User: A phenylalanine juts from a loop of alkyl hydroperoxide reductase C, at the site covered by a 67-residue minibinder. How do the two proteins meet?

Target: MSVQIGRQAPHFEAPAYDRTKNGTDAQFTSVKLSDLQGKWVCLFFYPLDFTFVCPTEIVAFNKAIGDFTDRNCVVLTASTDSVYSHKGWCDSHAELKDLKYLMLSDLTRKLSAAYGVLDDDKGIAYRGIFLIDPQGTLRWLAIHDLGVGRNVTEVIRVLDALQTDKLCPCNWKPGDKTLN

Starting binder: RLHPYGQTDEEYDFNMAAGAEAYSPETFPLYVEEARQQADSEEEFQRILARLRAQPDEFQAWARANQ

Co-folded model of the target and the binder:
Amino acid sequence: MSVQIGRQAPHFEAPAYDRTKNGTDAQFTSVKLSDLQGKWVCLFFYPLDFTFVCPTEIVAFNKAIGDFTDRNCVVLTASTDSVYSHKGWCDSHAELKDLKYLMLSDLTRKLSAAYGVLDDDKGIAYRGIFLIDPQGTLRWLAIHDLGVGRNVTEVIRVLDALQTDKLCPCNWKPGDKTLN
Amino acid sequence: RLHPYGQTDEEYDFNMAAGAEAYSPETFPLYVEEARQQADSEEEFQRILARLRAQPDEFQAWARANQ
């Protein structure tokens, strides 16, 4: 029970690969959740670099990055791979070579475990996604089994709904009325 | 052969080769150094290292099982 809606998201400081930077020293950084206060955070986990479902999701979030930026939302992705594996994957995959958000490394598995997405036996993360508000409060999560990629449009819809600070009824979409 | 995610044989083979190259003798020491920096104890470092050493074989097995 390490994650709960309405409570502080588990804190982390993790190594990160930043594809947008030039030069080795600039591309390898770290991210501390507390440094992202004032912004929404969309953190999503995927099982492994160099696989097949994972890049479809990472590419889809990359194509939508402007929609997250417009909503004051930082996108972070994470796997149990090294930051150097992340670099190698971005070098080798055509659609990842211009990745615009950070890939976190969870070699210790502490981040995946804290967010409740670690498969202890395989040492990889399930497809969990988490929306954290500017005060560090966990506001939404979804966890998919390994074979089902997530829907980026739904993540953005939920982000919009949460940002109204109002009661959004079933099947609400941006532009619909709220209950209050 | 056909791959379940719509990739060509060339794309599949390239991705699998890139994954194998990521664990080459030139890159593996970097993973070990990252693990050393992140681990809080020698015991934790050895657990991470064991997973890193097993990952090339486990990656191939997982990739085949989830095709």

Model: Every structure and binding effect here is computed, and none is measured. That residue is the target's Phe52, surrounded by the binder's Tyr5, Gln7, Tyr12, Asn15 and Gln67. The binder's first helix also covers the target's Phe50, its second lies along Ser82 to Ser85, and its third reaches from Lys110 past Asp81 to Leu48. Each candidate is compared with its parent, the best design so far.

User: Do L30G, Y31H and R51M undermine what the parent already does well?

Model: Yes, they severely undermine predicted binding. In the parent, Leu30 and Tyr31 cover the target's Tyr84, and Arg51 lies against its Arg109. The candidate cannot be placed reliably. Glycine may weaken the second helix, but no single edit can be blamed.

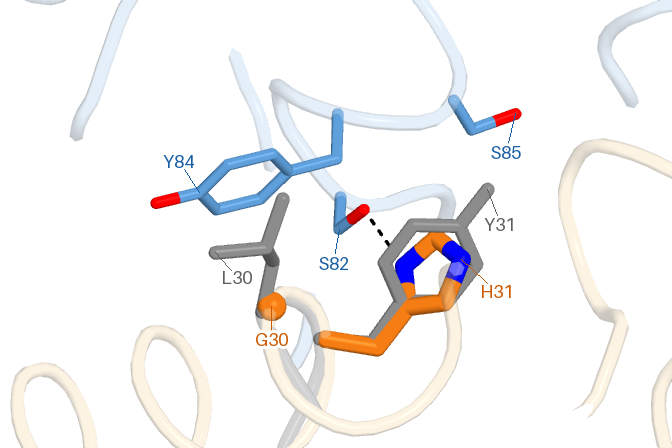
Y31H and L30G beside the target's Ser82, Tyr84 and Ser85, with old side chains gray, new ones orange and target residues blue. Each close-up shows one of several predicted models, with close polar atoms joined by dashes; only those that persist from model to model count as bonds in the text.

User: How does binding shift, if at all, with L30I, A35I and Q55R?

Model: The prediction shifts far downward. The parent's Gln55 hydrogen-bonds to the target's Asp81, while its Ala35 only grazes the target's Leu107. Two beta-branched isoleucines might strain the second helix, though there is no trustworthy complex to check.

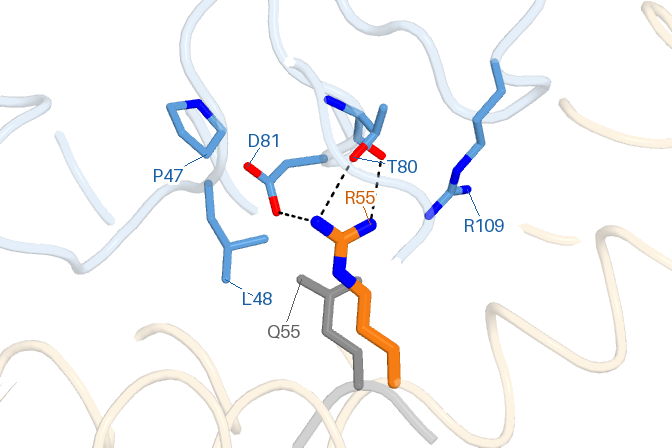
Q55R among the target's Pro47, Leu48, Thr80, Asp81 and Arg109.

User: Do N15G and Q55M make the binder stickier?

Model: No, far less sticky in the model, with no dependable binding arrangement. The binder's Asn15 normally hydrogen-bonds to the target's Phe50 backbone and touches both Phe50 and Phe52. Glycine lacks that side chain, and methionine cannot replace glutamine's bond to the target's Asp81, so either loss could matter.

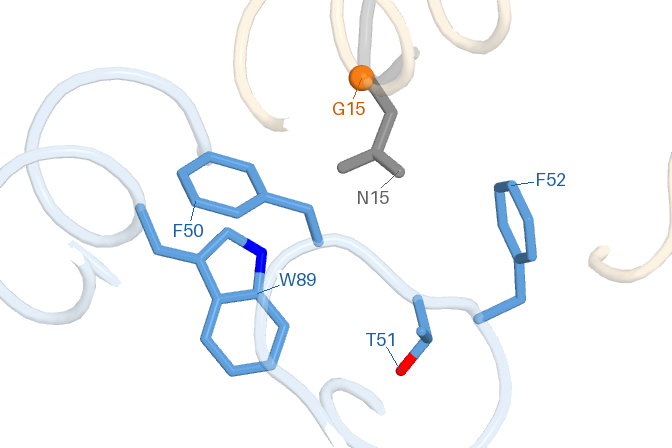
N15G, overlaid on the parent's pose, near the target's Phe50, Thr51, Phe52 and Trp89.

User: Is binding better after Q38E, L52I and F59W, or not?

Model: Better, yes, by prediction, and this candidate becomes the parent. The binder's Phe59 rests on the target's Phe50 and Thr51; tryptophan instead meets Leu48 and Phe50 and hydrogen-bonds to the backbone of Asp49 and Phe50. Its ring NH, which phenylalanine lacks, is a plausible reason, though the edit is not isolated. The binder's Glu38 keeps the contact with the target's Pro15, and its Ile52 makes no lasting contact.

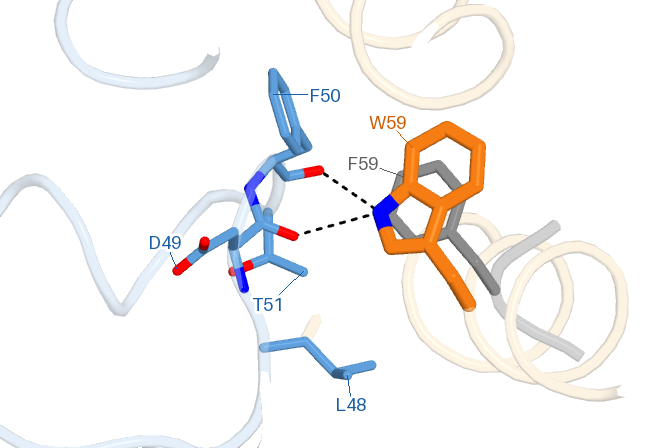
F59W beside the target's Leu48, Asp49, Phe50 and Thr51.

User: What's the likely effect of Y31S and Q55F?

Model: Likely a large loss in binding, and the model cannot settle on a complex. Serine removes the ring covering the target's Ser82, Tyr84 and Ser85, while phenylalanine offers its Asp81 no hydrogen bond. Both may contribute.

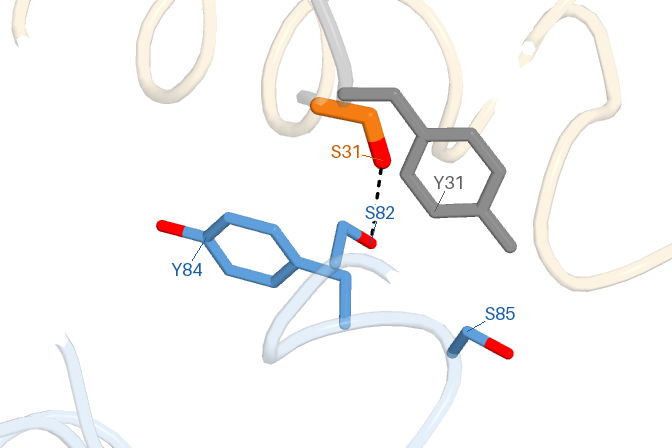
Y31S near the target's Ser82, Tyr84 and Ser85.

User: In the model, do E11Q and F14H tighten or loosen the complex?

Model: They tighten it, and both are carried forward. Where the binder's Phe14 simply leans on the target's Ser92, histidine hydrogen-bonds to that residue's backbone, which may suit this polar spot better. Binder position 11 has no regular partner before or after. Elsewhere, the binder's Ile52 reaches the target's Leu107 and its Gln67 bonds backbone to backbone with the target's Val53, although its Trp59 lets go of the target's Leu48 and Asp49.

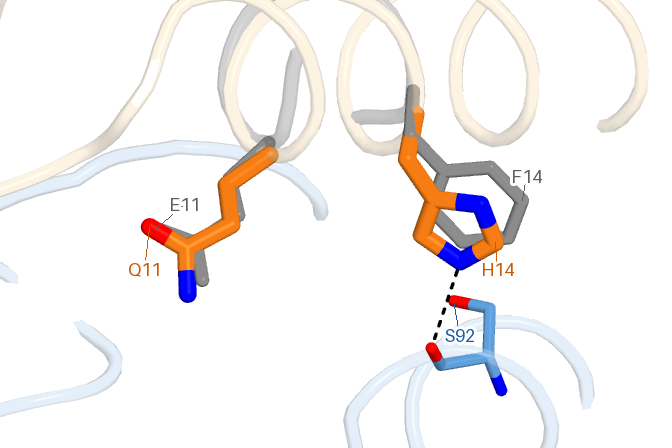
F14H and E11Q, with the target's Ser92.

User: Do H14R and I52P undermine the parent's strengths?

Model: Yes, predicted binding falls sharply, and the binder's placement becomes uncertain. The edits replace the residues meeting the target's Ser92 and Leu107. Proline within the third helix is the obvious suspect, since it interrupts helical hydrogen bonding, but arginine may share the blame.

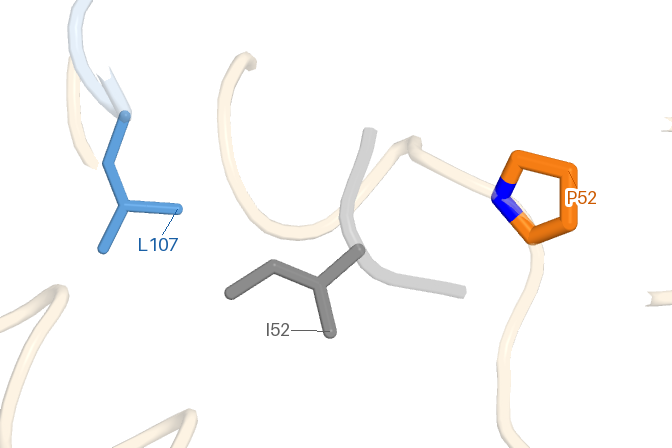
I52P, overlaid on the parent's pose, beside the target's Leu107.

User: Can you tell me how binding shifts with Y31H and Q55K?

Model: It shifts upward in the prediction, making this the new parent. The binder's Lys55 turns the hydrogen bond with the target's Asp81 into a salt bridge, adds a bond to Thr80 and still touches Leu48. The binder's His31 keeps tyrosine's contacts and hydrogen-bonds to the target's Ser82. The binder's Glu34 gives up its own bond to that serine, and its Arg51 loses bonds to the target backbone.

Y31H also appears in the unsuccessful candidate with L30G and R51M, which suggests that its companions or context are the trouble there.

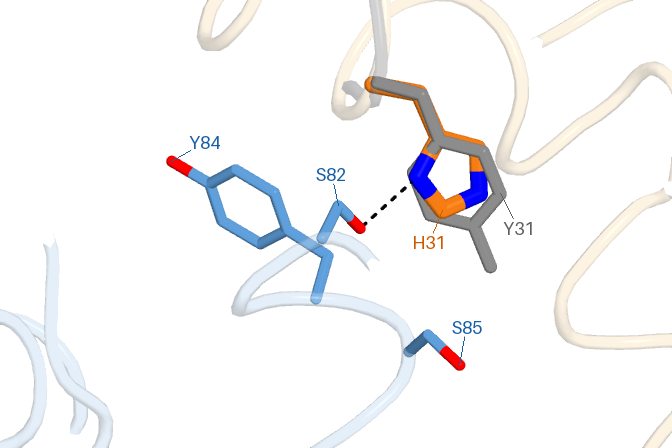
Y31H against the target's Ser82, Tyr84 and Ser85.

User: Is the binder stickier with Q7E and P56A?

Model: No, it is predicted to be about equally sticky, so the parent stays. Glutamate touches the target's Phe52 as glutamine does, and binder position 56 stays out of steady contact. The binder's Trp59 loses its bond to the target's Phe50 backbone without evident cost, so that bond alone seems dispensable.

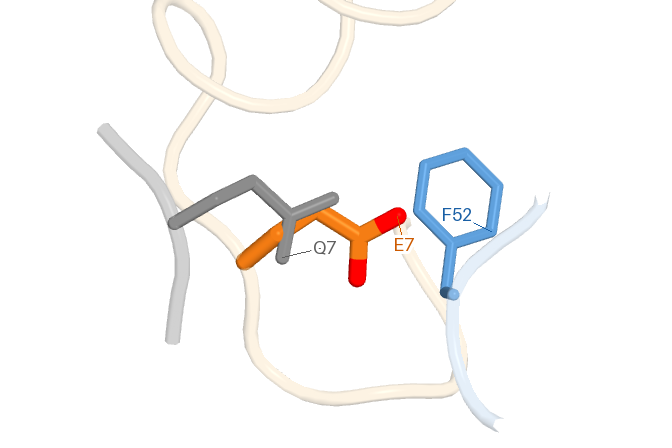
Q7E next to the target's Phe52.

User: Is binding better after S24G and R51M?

Model: Not better; essentially unchanged in the model, and neither edit is kept. Binder position 24 has no stable partner either way. Methionine still lies against the target's Arg109, shedding arginine's like charge but also its bond to the target's Thr108 backbone. These may cancel, and the binder's Lys55 now brings its own positive charge near that target arginine.

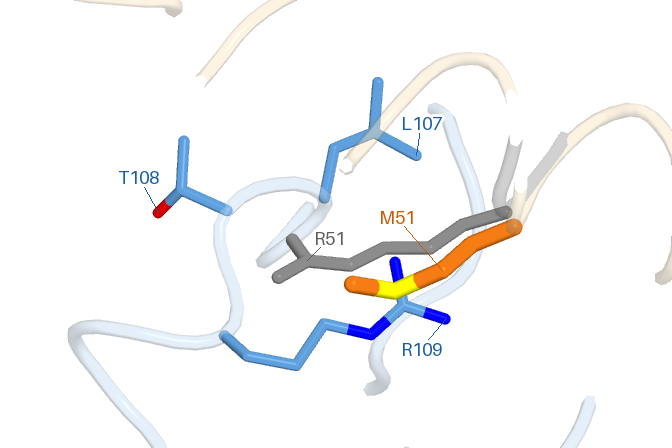
R51M beside the target's Leu107, Thr108 and Arg109.

User: What should I expect from Q7E, I48V and W59F?

Model: Likely a loss in binding. Unlike tryptophan, the binder's Phe59 fails to hold the target's Phe50, and the binder's Tyr5, Tyr12 and Asn15 slip off the target's Phe52. Glutamate keeps its contact there, and valine still meets the target's Leu107 and Thr108. The contacts point toward W59F, without clearing the smaller valine.

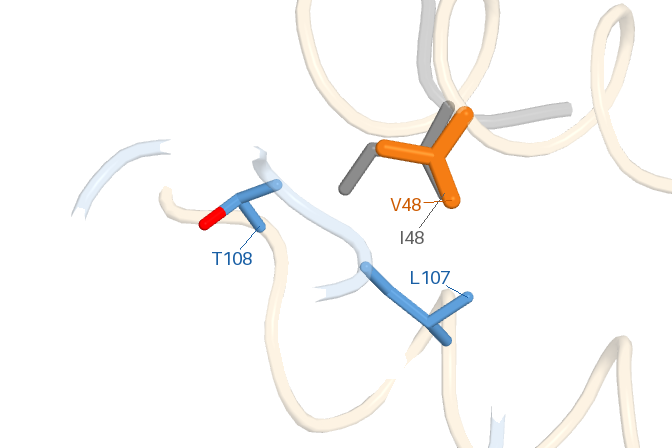
I48V against the target's Leu107 and Thr108.

User: Do H31S, E38W and I48V tighten or loosen the modelled complex?

Model: They loosen it greatly. The binder's Ser31 retains the hydrogen bond to the target's Ser82 but loses the ring's packing against Ser82, Tyr84 and Ser85. Tryptophan spreads from the target's Pro15 onto Glu13, Ala14 and Ser30, while valine keeps isoleucine's partners. The wider contact apparently cannot make up for what is lost.

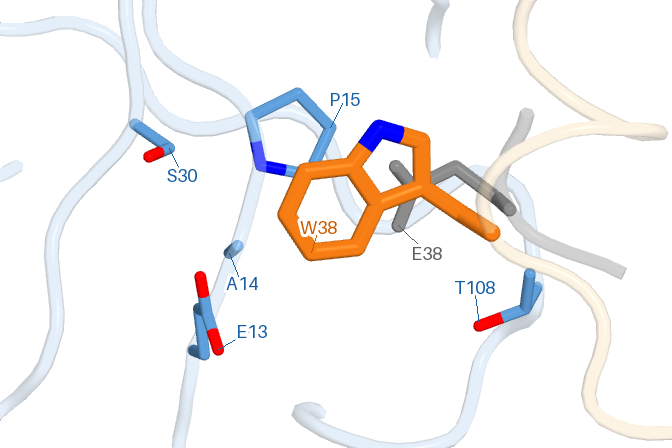
E38W among the target's Glu13, Ala14, Pro15, Ser30 and Thr108.

User: Do Y12F and E34H undermine the parent?

Model: Yes, they weaken predicted binding. The binder's Phe12 still touches the target's Phe52. Histidine keeps glutamate's bond to the target's Val83 backbone and adds contact with Pro15 and Tyr84, but loses the bond to Ser105. A carboxylate may fit these hydrogen-bond donors better, though the missing tyrosine hydroxyl could also count.

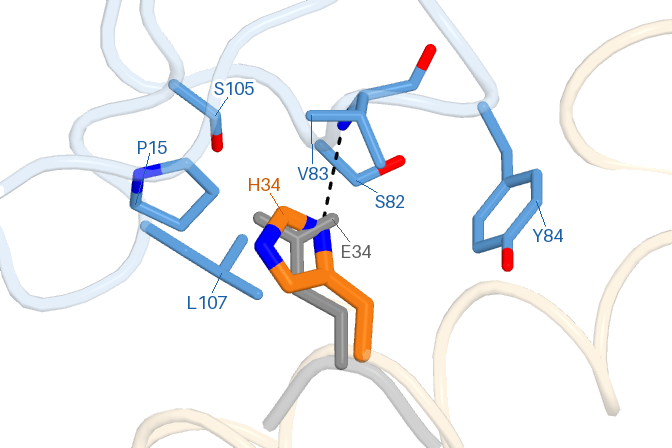
E34H with the target's Pro15, Ser82, Val83, Tyr84, Ser105 and Leu107.

User: Which way, if any, does binding shift with E38S and W62N?

Model: Downward, as computed. The binder's Trp62 spans a hydrophobic patch formed by the target's Pro47, Leu48, Ile124 and Leu146, whereas small, polar asparagine reaches only Ile124. Serine also only skims the target's Pro15. Lost nonpolar contact is the probable cause.

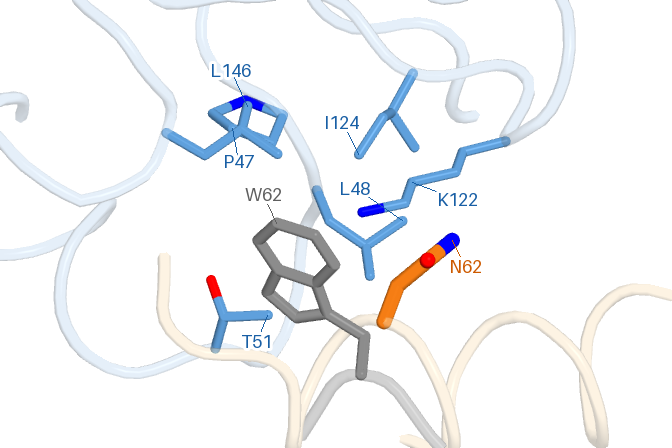
W62N near the target's Pro47, Leu48, Ile124 and Leu146.

User: Do A35Y, R51D and K55Q make the binder stickier?

Model: No, it is expected to be much less sticky, and no reliable complex emerges. Glutamine cannot form lysine's salt bridge with the target's Asp81, and tyrosine may crowd its Leu107. Aspartate might seem a good partner for the target's Arg109, but any benefit is hidden in this combination.

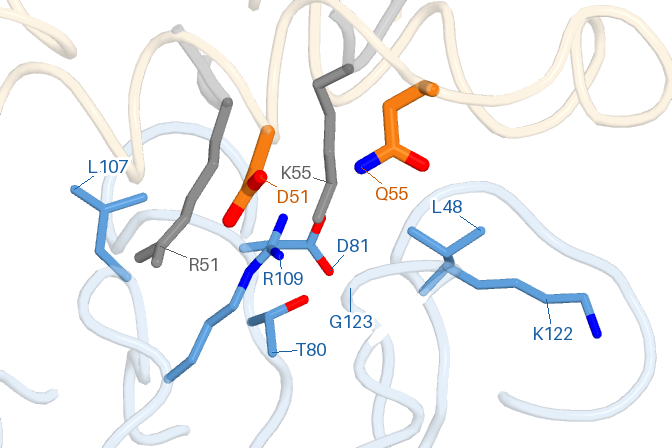
K55Q and R51D, overlaid on the parent's pose, near the target's Leu48, Thr80, Asp81 and Arg109.

User: Is binding better after Q7K, A18L and Q67M, or not?

Model: It's predicted to be far worse. Lysine leaves the target's Phe52, and methionine loses the terminal glutamine's faint contacts. The binder's Leu18 keeps alanine's contact with the target's Phe50 and also reaches Ser92, while the binder's Asn15 loses its packing on the former and His14 its bond to the latter. The larger side chain may be displacing its neighbours.

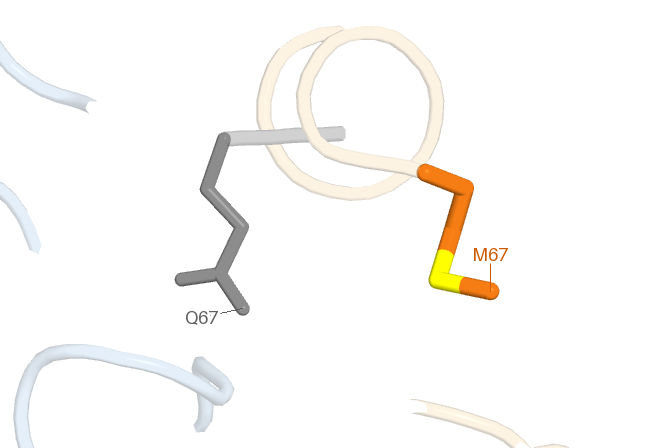
Q67M, with the parent overlaid on the candidate's pose and no target residue near enough to draw.

User: What's the likely effect of Y23P, E38R and K55Q?

Model: Likely a steep loss in binding, with no credible placement on the target. The parent's Tyr23 and Lys55 both engage the target's Asp81, and this candidate replaces both. Proline may also distort the end of the first helix; arginine's effect near the target's Pro15 is unclear.

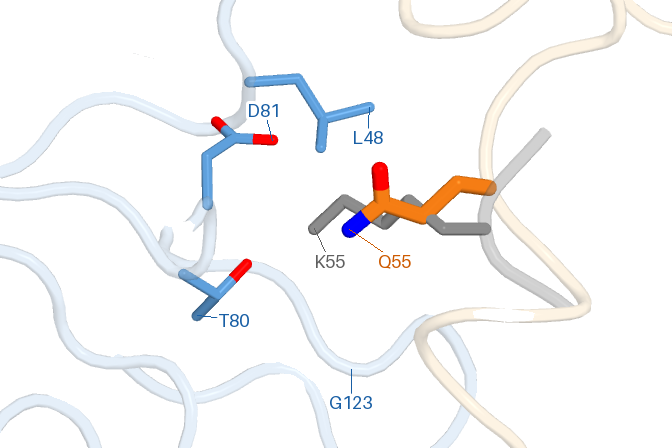
K55Q beside the target's Leu48, Thr80, Asp81 and Gly123.

User: In the model, do N15H and K55Y tighten or loosen the complex?

Model: They loosen it a great deal. Histidine preserves asparagine's contacts with the target's Phe50 and Phe52 and adds Thr51. Tyrosine bonds to the target's Asp49 backbone but abandons Leu48, Thr80 and Asp81, making K55Y the likelier cause. The binder's Trp62 also pulls away from the target's Ile124 and Leu146.

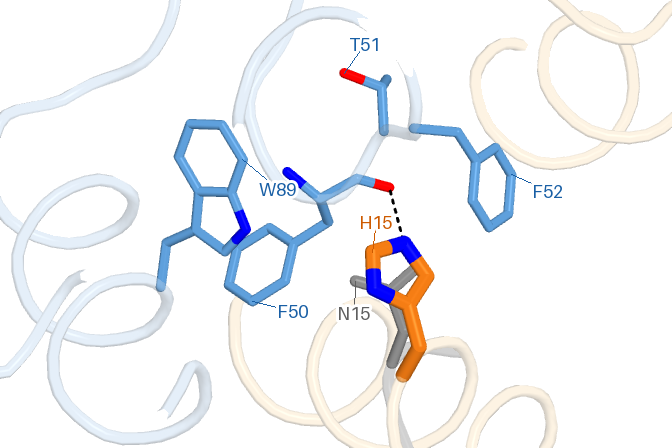
N15H near the target's Phe50, Thr51, Phe52 and Trp89.

User: Which design comes out best overall?

Model: The one carrying E11Q, F14H, Y31H, Q38E, L52I, Q55K and F59W. Its predicted binding is far better than the starting binder's, and its interface is modelled with confidence.

Final binder: RLHPYGQTDEQYDHNMAAGAEAYSPETFPLHVEEARQEADSEEEFQRILARIRAKPDEWQAWARANQ

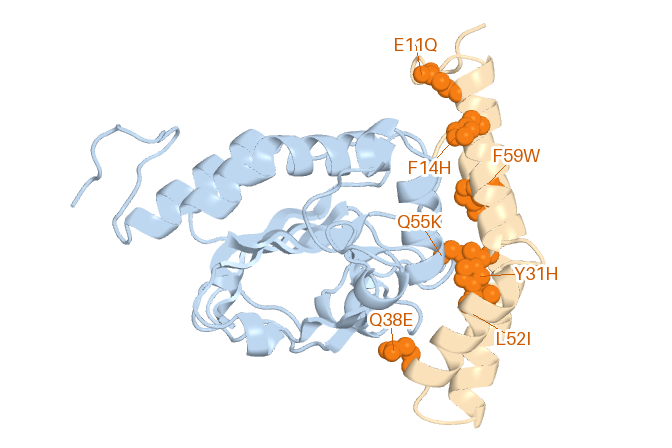
The final complex, with the target pale blue, the binder pale orange and side chains that differ from the start as orange spheres.

User: What does this target want from a binder?

Model: The predictions favor aromatic cover for its hydrophobic loop, with well-placed polar partners nearby, although grouped edits make each preference an inference. On the binder, that means Trp59 and Asn15 at the target's Phe50, Tyr5 and Tyr12 around the target's Phe52, and Trp62 across the patch containing the target's Leu48. It also means lysine at 55 for the target's Asp81, a hydrogen-bonding ring at 31 for Ser82 and Tyr84, glutamate at 34 for Val83 and Ser105, and histidine at 14 for Ser92.

Binder positions 24, 51 and 56 appear to tolerate some change. The predictions discourage putting glycine or proline into helical contact positions, shrinking the rings at 31, 59 or 62, adding bulk at 18 or 35, and leaving the target's Asp81 without a polar partner.